# Antibody mutations at a helical site on an HTH hxlR-type domain-containing protein

This site on an HTH hxlR-type domain-containing protein poses a problem of mixed chemistry. Its helices present leucines, isoleucines and tyrosines among lysines and arginines, so a binder has to cover nonpolar surface while accommodating the positive charges beside it.

Target sequence: MGKSNFKSEPGIERQLALQDALDILRGKWKILILRSLYLYGTMRFKDLLEASKNITPKVLSNELQQLELNLLITRTVNNTKPITVSYELTNHAIETLPVIKALIEFGLKHRKKIKDN

Starting antibody Fv, heavy-chain and light-chain variable domains: VH: QVQLQQSGPRLVRPSQTLSLTCAISGDSLNSKKVAWSWIRQSPSRGLEWLGRTYYFADFTNDYAVSVKSRITVNPDTSRNQFTLQLNSVTPEDTALYYCAREALHSTSTDNLVIDYWGQGTLVTVSS VL: QSALTQPASVSGSPGQSITISCTGTSSDVDDNFLVNWYQQHPDKAPKVLLYENSKRASGVSSRFSGSKSGNTASLTISGLQAEDQADYHCSSNSYDEGVVFGGGTKLTVL

Predicted starting complex, target first:
């Protein structure tokens, strides 16, 4: 395991960092959206609706707004007929992939534990 | 055009390691939405999926429970190929071995489809 | 040890329709049972026919169709032709077992 370089008051800073990560990634949809954009590249709003089964347009819009505010995606208004809006991952969002992988791995272990009981 | 070309020995003695190589053309080992797998076929057990490797943040492997203690699938991005290593073989490992590509064909499901297969290598495990 | 059950064989005459079933019997049959179908001629690697129960792979004739009811998927071949004589395999994806294949069905064209 690697060590991280912490500055003064590392306990408080690590607690705030954990809270920030939870606030940014919490919920059913943000991680799914990030995974979809990683796998399929730039996606239009309609494409994300289809990839995110049973999400409403209002919820998707709110999730995308939060991801954009947190610098995980960029939003582009395309000069098309009709006008379309596209979303893609930022370089900062690549830092979320190891987290998503760890969540999947824990989820699989948990599902196996429940299934075995 | 995706093509999978297999190579490796066809005869392996019991207790030794079976080793096969699959070279990929027309696609990349670390492509998104795909996984690279080994499957074998025998008269007694039919088609049997053995394991896969795929890239998500780094390479991840999934293995069938029946072989999990003996199998390794190794990606080699520099050669664009992946290998099967099956340790401690017995005559029950005699089979026709395929490498394959599994791919996502839909954005709404996680349904992987085996859409390209290698030519097959009949490996006999015998004294 | 297949969690997917297929009939061992089916037969039909040219021009007829036949159906091959694939029934899930494991705890991996969820609210979204999805089956892929493969055709394998003698001495050849399998090739994909259908995915997600009913979607045809590129280049596959519309004579091949698929459906699902509950935990049973069906492959239907209409207008049976001599070249349809082959082995047919179903598969499903399992997050903890990988790919699960059925036992295979040998189709004989009479």
């Amino acid at each position: 395991m690697g060590k991280s370089n912490f500055k003064s008051e590392p306990g408080i800073e690590r607690q705030l960092a954990l809270q920030d990560a939870l606030d940014i990634l919490r919920g059913k949809w943000k991680i799914l959206i990030l995974r979809s954009l990683y796998l399929y590249g730039t996606m239009r709003f309609k494409d994300l609706l289809e990839a995110s089964k049973n999400i409403t347009p209002k919820v998707l819009s709110n999730e995308l707004q939060q991801l954009e505010l947190n610098l995980l995606i960029t939003r582009t208004v395309n000069n098309t007929k009709p006008i379309t809006v596209s979303y893609e991952l930022t370089n900062h969002a690549i830092e979320t992939l190891p987290v998503i992988k760890a969540l999947i791995e824990f989820g699989l272990k948990h599902r196996k534990k429940i299934k075995d009981n | 055009q995706v093509q999978l070309q297999q190579s490796g020995p066809r005869l392996v003695r019991p207790s030794q390691t079976l080793s096969l190589t699959c070279a990929i053309s027309g696609d990349s080992l670390n492509s998104k939405k795909v996984a690279w797998s080994w499957i074998r076929q025998s008269p007694s057990r039919g088609l049997e999926w053995l394991g896969r490797t795929y890239y998500f943040a780094d390479f991840t492997n999934d293995y069938a429970v029946s072989v999990k203690s003996r199998i390794t699938v190794n990606p080699d991005t520099s050669r664009n190929q992946f290998t099967l290593q099956l340790n401690s073989v017995t005559p029950e490992d005699t089979a026709l071995y395929y490498c394959a590509r599994e791919a996502l064909h839909s954005t709404s499901t996680d349904n992987l489809v085996i859409d390209y297969w290698g030519q097959g290598t009949l490996v006999t495990v015998s004294s | 040890q297949s969690a997917l059950t297929q009939p061992a064989s089916v037969s039909g005459s040219p021009g007829q329709s036949i159906t091959i079933s694939c029934t899930g019997t494991s705890s991996d049959v969820d609210d979204n049972f999805l089956v892929n179908w493969y055709q394998q001629h003698p001495d050849k690697a399998p090739k994909v026919l259908l995915y997600e129960n009913s979607k045809r792979a590129s280049g596959v004739s519309s004579r091949f169709s698929g459906s699902k009811s509950g935990n049973t998927a069906s492959l239907t071949i209409s207008g049976l032709q001599a070249e349809d004589q082959a082995d047919y395999h179903c598969s499903s994806n399992s997050y903890d077992e990988g790919v699960v294949f059925g036992g295979g069905t040998k189709l004989t064209v009479l």

Numbering is sequential along each chain and follows no antibody scheme. All structures and binding effects here are computed, and experiments could show something different. Each design carries one mutation relative to the parent, the best design up to that point, and is compared with it.

## Heavy-chain K32Y

K32Y, in CDR-H1, is predicted to be severely damaging. In the parent, heavy-chain K32 lies against target Y38 and L39 and hydrogen-bonds to the Y38 backbone. The tyrosine design has no reliable modelled pose, so its contacts are unknown. A rigid ring probably cannot reproduce the way a flexible lysine reaches that backbone.

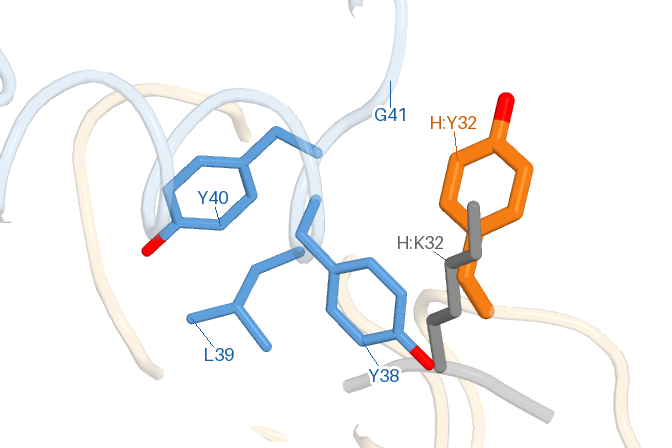
Heavy-chain K32Y near target Y38, L39, Y40 and G41, with the old side chain gray, the new one orange and target residues blue. Dashes in these pictures mark polar contacts in a single prediction; only those that persist from model to model count as bonds in the text.

## Heavy-chain T60Q

The T60Q design underperforms in silico by a wide margin. Heavy-chain T60, in CDR-H2, rests against target K101 and hydrogen-bonds to it, whereas the glutamine design cannot be placed with confidence. Glutamine also forms hydrogen bonds, but its extra length may put the polar group out of position.

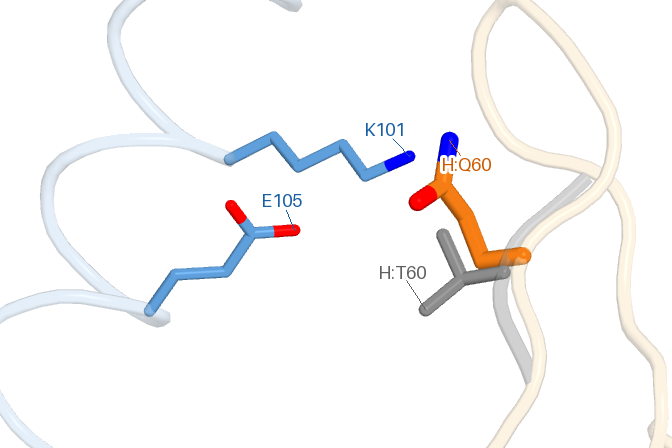
Heavy-chain T60Q laid onto the parent's pose, with target K101 and E105.

## Light-chain S27A

S27A, in CDR-L1, is predicted to be tolerated, with no clear change, and the parent stays. Light-chain S27 only grazes target K115, and alanine makes no consistent contact. The hydroxyl appears to contribute little.

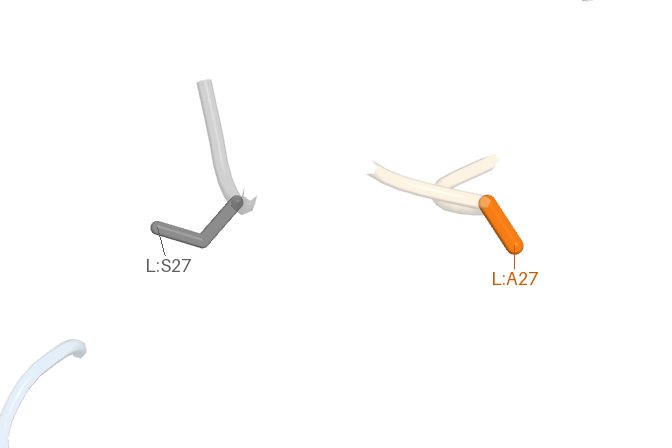
Light-chain S27A, with the parent laid onto the new pose and no target residue close enough to draw.

## Heavy-chain T109S

With T109S in CDR-H3, the design performs about level with the parent in silico and is not carried forward. Heavy-chain T109 has no lasting contact with the target, and serine merely brushes target Y40. The missing methyl group seems unimportant at this edge of the interface.

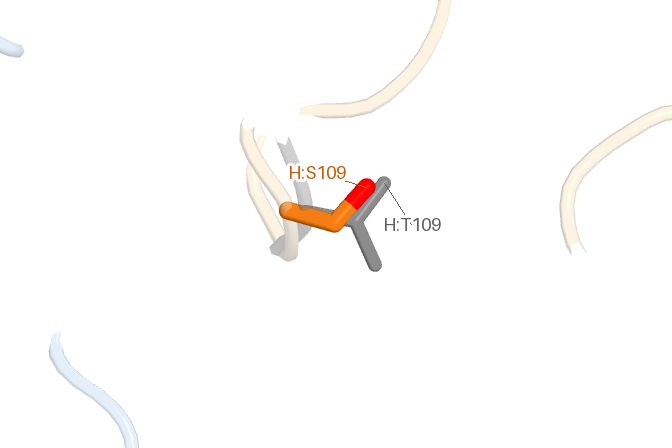
Heavy-chain T109S, with no target residue near enough to show.

## Heavy-chain K33F

The prediction for K33F, in CDR-H1, is strongly damaging. Heavy-chain K33 lies along target L39 and Y40, and no dependable pose emerges with phenylalanine. Although those neighbors could suit an aromatic ring, the position may need a slender, flexible side chain with a polar tip.

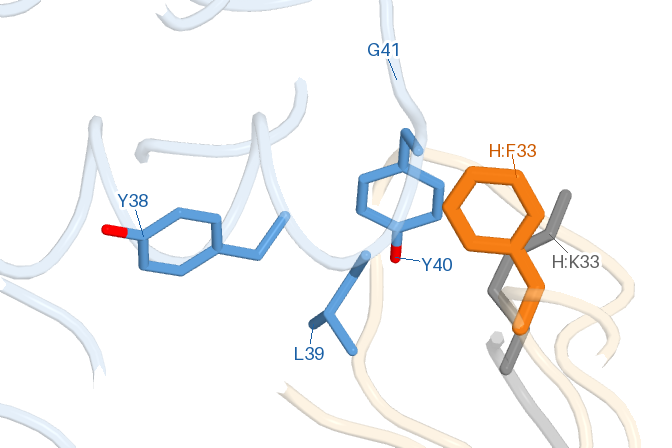
Heavy-chain K33F beside target Y38, L39, Y40 and G41.

## Light-chain D28E

D28E, in CDR-L1, is neutral in silico, leaving the parent unchanged. Light-chain D28 makes no steady contact, while the longer glutamate just reaches target K115. Elsewhere, heavy-chain F56 loses its contact with target R35. The charge is conserved, and these shifts have no evident net effect.

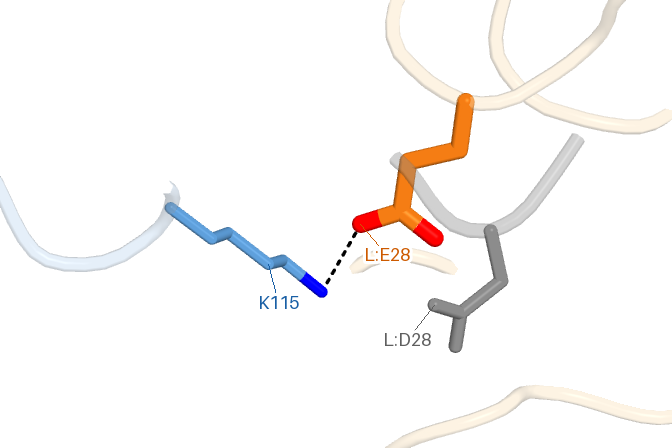
Light-chain D28E with target K115.

## Light-chain Y95F

The Y95F design outperforms the parent in silico and replaces it. Light-chain Y95, in CDR-L3, contacts target L108 and R111, and phenylalanine keeps both while adding K112 and K115. Neighboring light-chain D96 gains a salt bridge to target K112. On the heavy chain, F56 loses its packing against target R35, and T60 its packing against target K101.

Removing the hydroxyl plausibly lets the ring settle among the hydrocarbon stems of the basic side chains, leaving their charged ends to the aspartate.

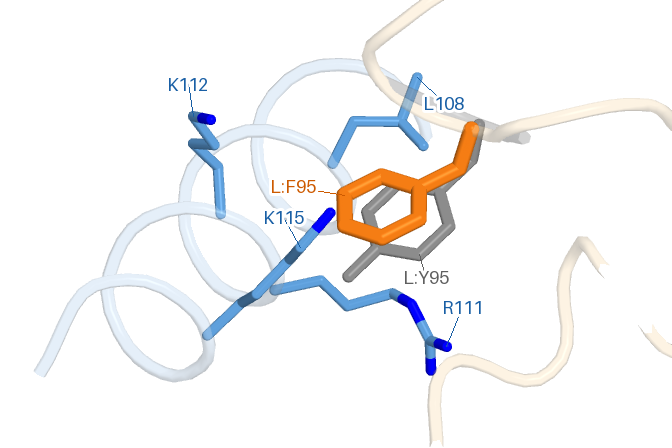
Light-chain Y95F among target L108, R111, K112 and K115.

## Heavy-chain F59L

F59L, in CDR-H2, underperforms in silico and is dropped. Phenylalanine and leucine both make only marginal contact with target K101. Heavy-chain T60 regains its packing against that lysine and heavy-chain S108 meets target K53, so the contacts do not explain the decline.

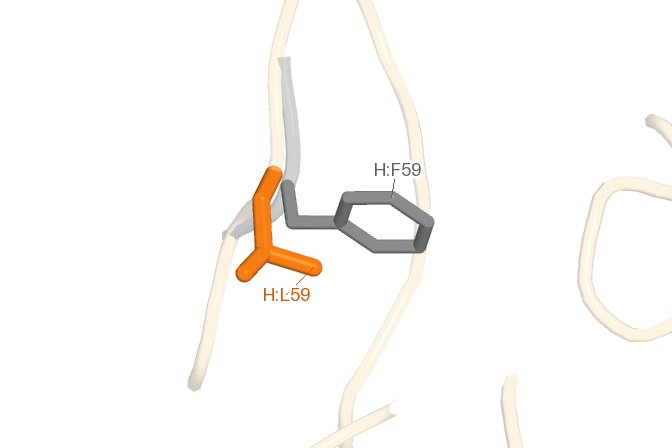
Heavy-chain F59L, with no target residue within drawing range.

## Light-chain D96S

D96S is predicted to be highly damaging. In the parent, light-chain D96 sits against target K112 and forms salt bridges with both K112 and K115. The serine design yields no trustworthy pose. The likely cause is the loss of negative charge, since a neutral hydroxyl is a poor substitute between two lysines.

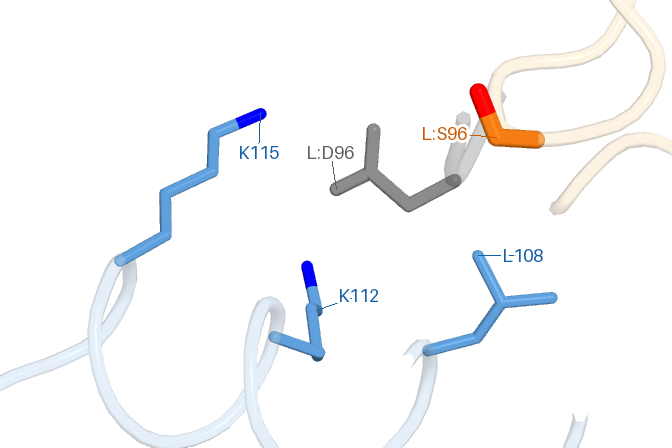
Light-chain D96S laid onto the parent's pose, with target L108, K112 and K115.

## Heavy-chain F56E

The F56E design, altered in CDR-H2, greatly underperforms in silico. Heavy-chain F56 fits against target Y38, L97, I100 and K101, while the placement of the glutamate design is uncertain. Despite the nearby lysine, this patch is mostly nonpolar, and a carboxylate would probably cover less of it and be costly to bury.

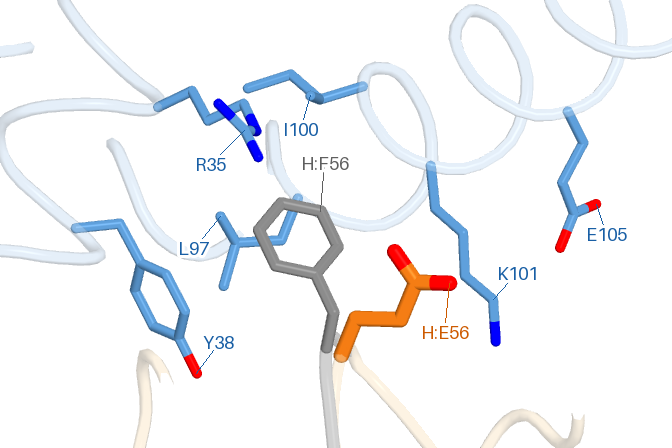
Heavy-chain F56E laid onto the parent's pose, with target R35, Y38, L97, I100, K101 and E105.

## Heavy-chain K33F with light-chain F95

On the parent carrying light-chain F95, K33F is again predicted to be severely damaging. Heavy-chain K33 still contacts target L39 and Y40, and phenylalanine again leaves the complex without a reliable pose. The light-chain mutation evidently does not compensate.

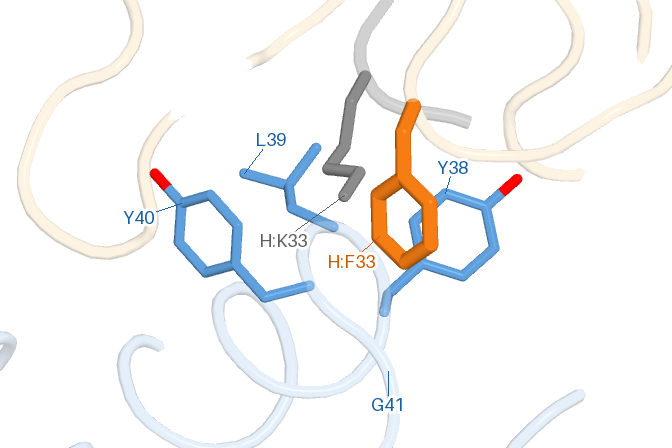
Heavy-chain K33F with target Y38, L39, Y40 and G41.

## Heavy-chain K33R

K33R is predicted to be advantageous, and this design becomes the parent. Heavy-chain R33 keeps the lysine's contacts with target L39 and Y40 and adds a hydrogen bond to the L39 backbone. Unlike phenylalanine, arginine preserves the flexible stem and positive charge, and its guanidinium group probably reaches the backbone more easily than the lysine amine does.

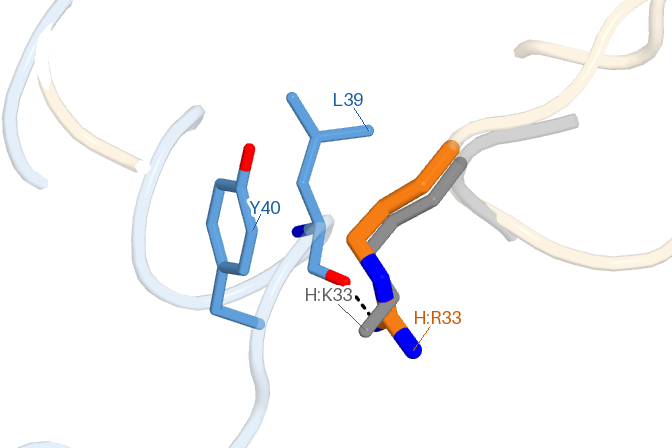
Heavy-chain K33R beside target L39 and Y40.

## Heavy-chain Y55Q

In silico, the Y55Q design underperforms badly. Heavy-chain Y55, in CDR-H2, only skims target Y38, and the glutamine design has no convincing pose. So slight a contact does not account for the result. The ring may instead support the loop that presents heavy-chain F56.

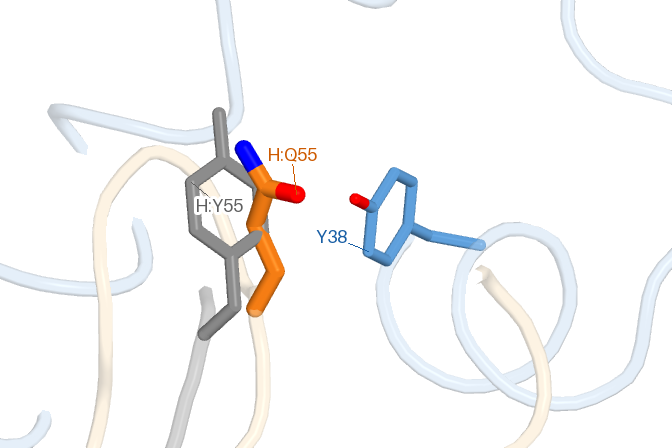
Heavy-chain Y55Q near target Y38.

## Heavy-chain A57L

A57L, also in CDR-H2, outperforms the parent in silico and is carried forward. Heavy-chain A57 touches target L97 and P98, and leucine retains both while extending to K101. Light-chain D96 also gains packing against target K112. The larger aliphatic side chain likely covers nonpolar surface that alanine leaves open, including the stem of target K101.

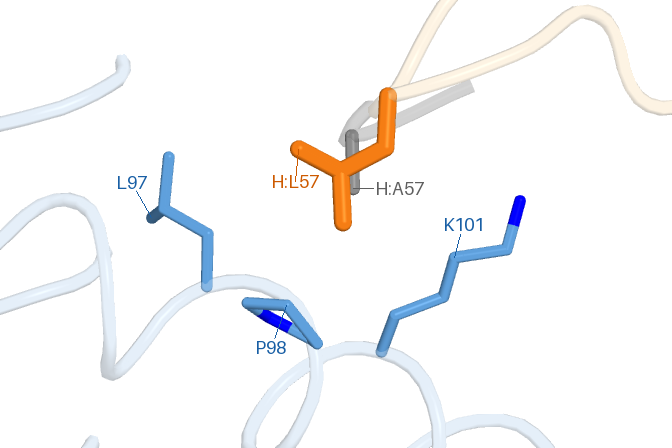
Heavy-chain A57L with target L97, P98 and K101.

## Light-chain F95Y

Restoring tyrosine through F95Y is predicted to be damaging, so the parent keeps phenylalanine. Light-chain F95 contacts target L108, R111, K112 and K115, but tyrosine holds only L108 and R111. Light-chain D96 also loses its packing and salt bridge with target K112. This mirrors Y95F and supports the inference that the hydroxyl hinders close approach of CDR-L3.

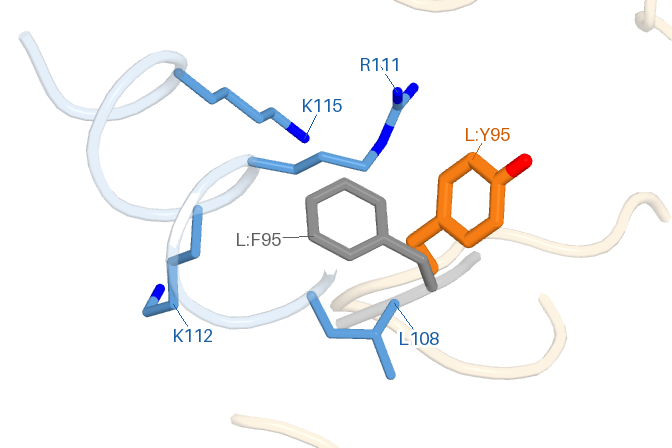
Light-chain F95Y among target L108, R111, K112 and K115.

## Heavy-chain R33G

The R33G design underperforms sharply in silico and is set aside. Heavy-chain R33 contacts target L39 and Y40 and hydrogen-bonds to the L39 backbone, whereas glycine keeps only a faint contact with L39. Heavy-chain K32 loses its hydrogen bond to target Y38, and light-chain F95 loses target K115. Heavy-chain T107 exchanges target A51 for M43, and heavy-chain L104 picks up target Y40. These scattered changes suggest that a long side chain at heavy-chain position 33 helps seat the whole interface.

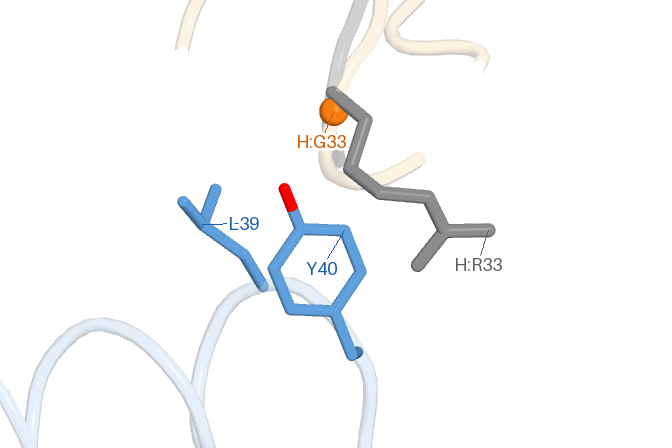
Heavy-chain R33G beside target L39 and Y40.

## Light-chain Y95F with heavy-chain K33R and A57L

The best design in the series combines these three mutations. It far outperforms the starting antibody in silico, and its interface is modelled with confidence.

Final sequence: VH: QVQLQQSGPRLVRPSQTLSLTCAISGDSLNSKRVAWSWIRQSPSRGLEWLGRTYYFLDFTNDYAVSVKSRITVNPDTSRNQFTLQLNSVTPEDTALYYCAREALHSTSTDNLVIDYWGQGTLVTVSS VL: QSALTQPASVSGSPGQSITISCTGTSSDVDDNFLVNWYQQHPDKAPKVLLYENSKRASGVSSRFSGSKSGNTASLTISGLQAEDQADYHCSSNSFDEGVVFGGGTKLTVL

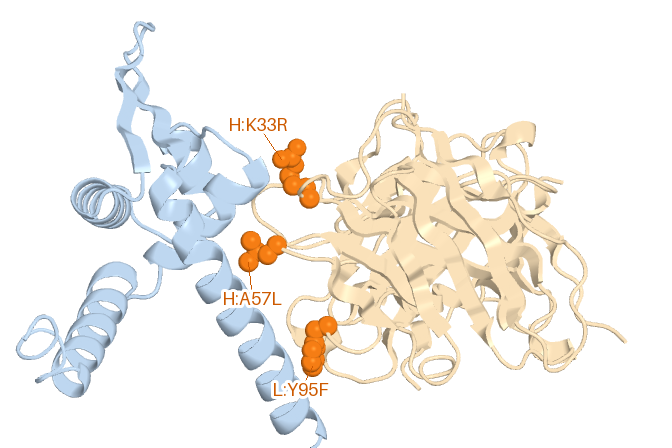
The final complex, with the target pale blue, the antibody pale orange and side chains that differ from the start as orange spheres.

## What the predictions favor

Around target Y38, L39 and Y40, the predictions favor long, flexible hydrogen-bond donors that reach the backbone: lysine at heavy-chain position 32 and arginine at 33. Across target L97 to K101, they favor nonpolar heavy-chain F56 and L57, with heavy-chain D58 forming a salt bridge to K101 and T60 a hydrogen bond.

Along target L108 to K115, the preferred pairing is an aromatic ring without a hydroxyl at light-chain position 95 and an aspartate at 96. In the final model, light-chain D28 also pairs with target K115, heavy-chain D110 pairs with target R35, and heavy-chain S106 and T107 engage target Y40. No design tests these three CDR-H3 residues or heavy-chain D58.

The predictions argue against aromatic rings at heavy-chain positions 32 and 33, glycine at 33, an acid at 56 and glutamine at 60, and against removing the charge of light-chain D96. They also favor keeping heavy-chain Y55 and F59 aromatic, even though both make little direct contact with the target.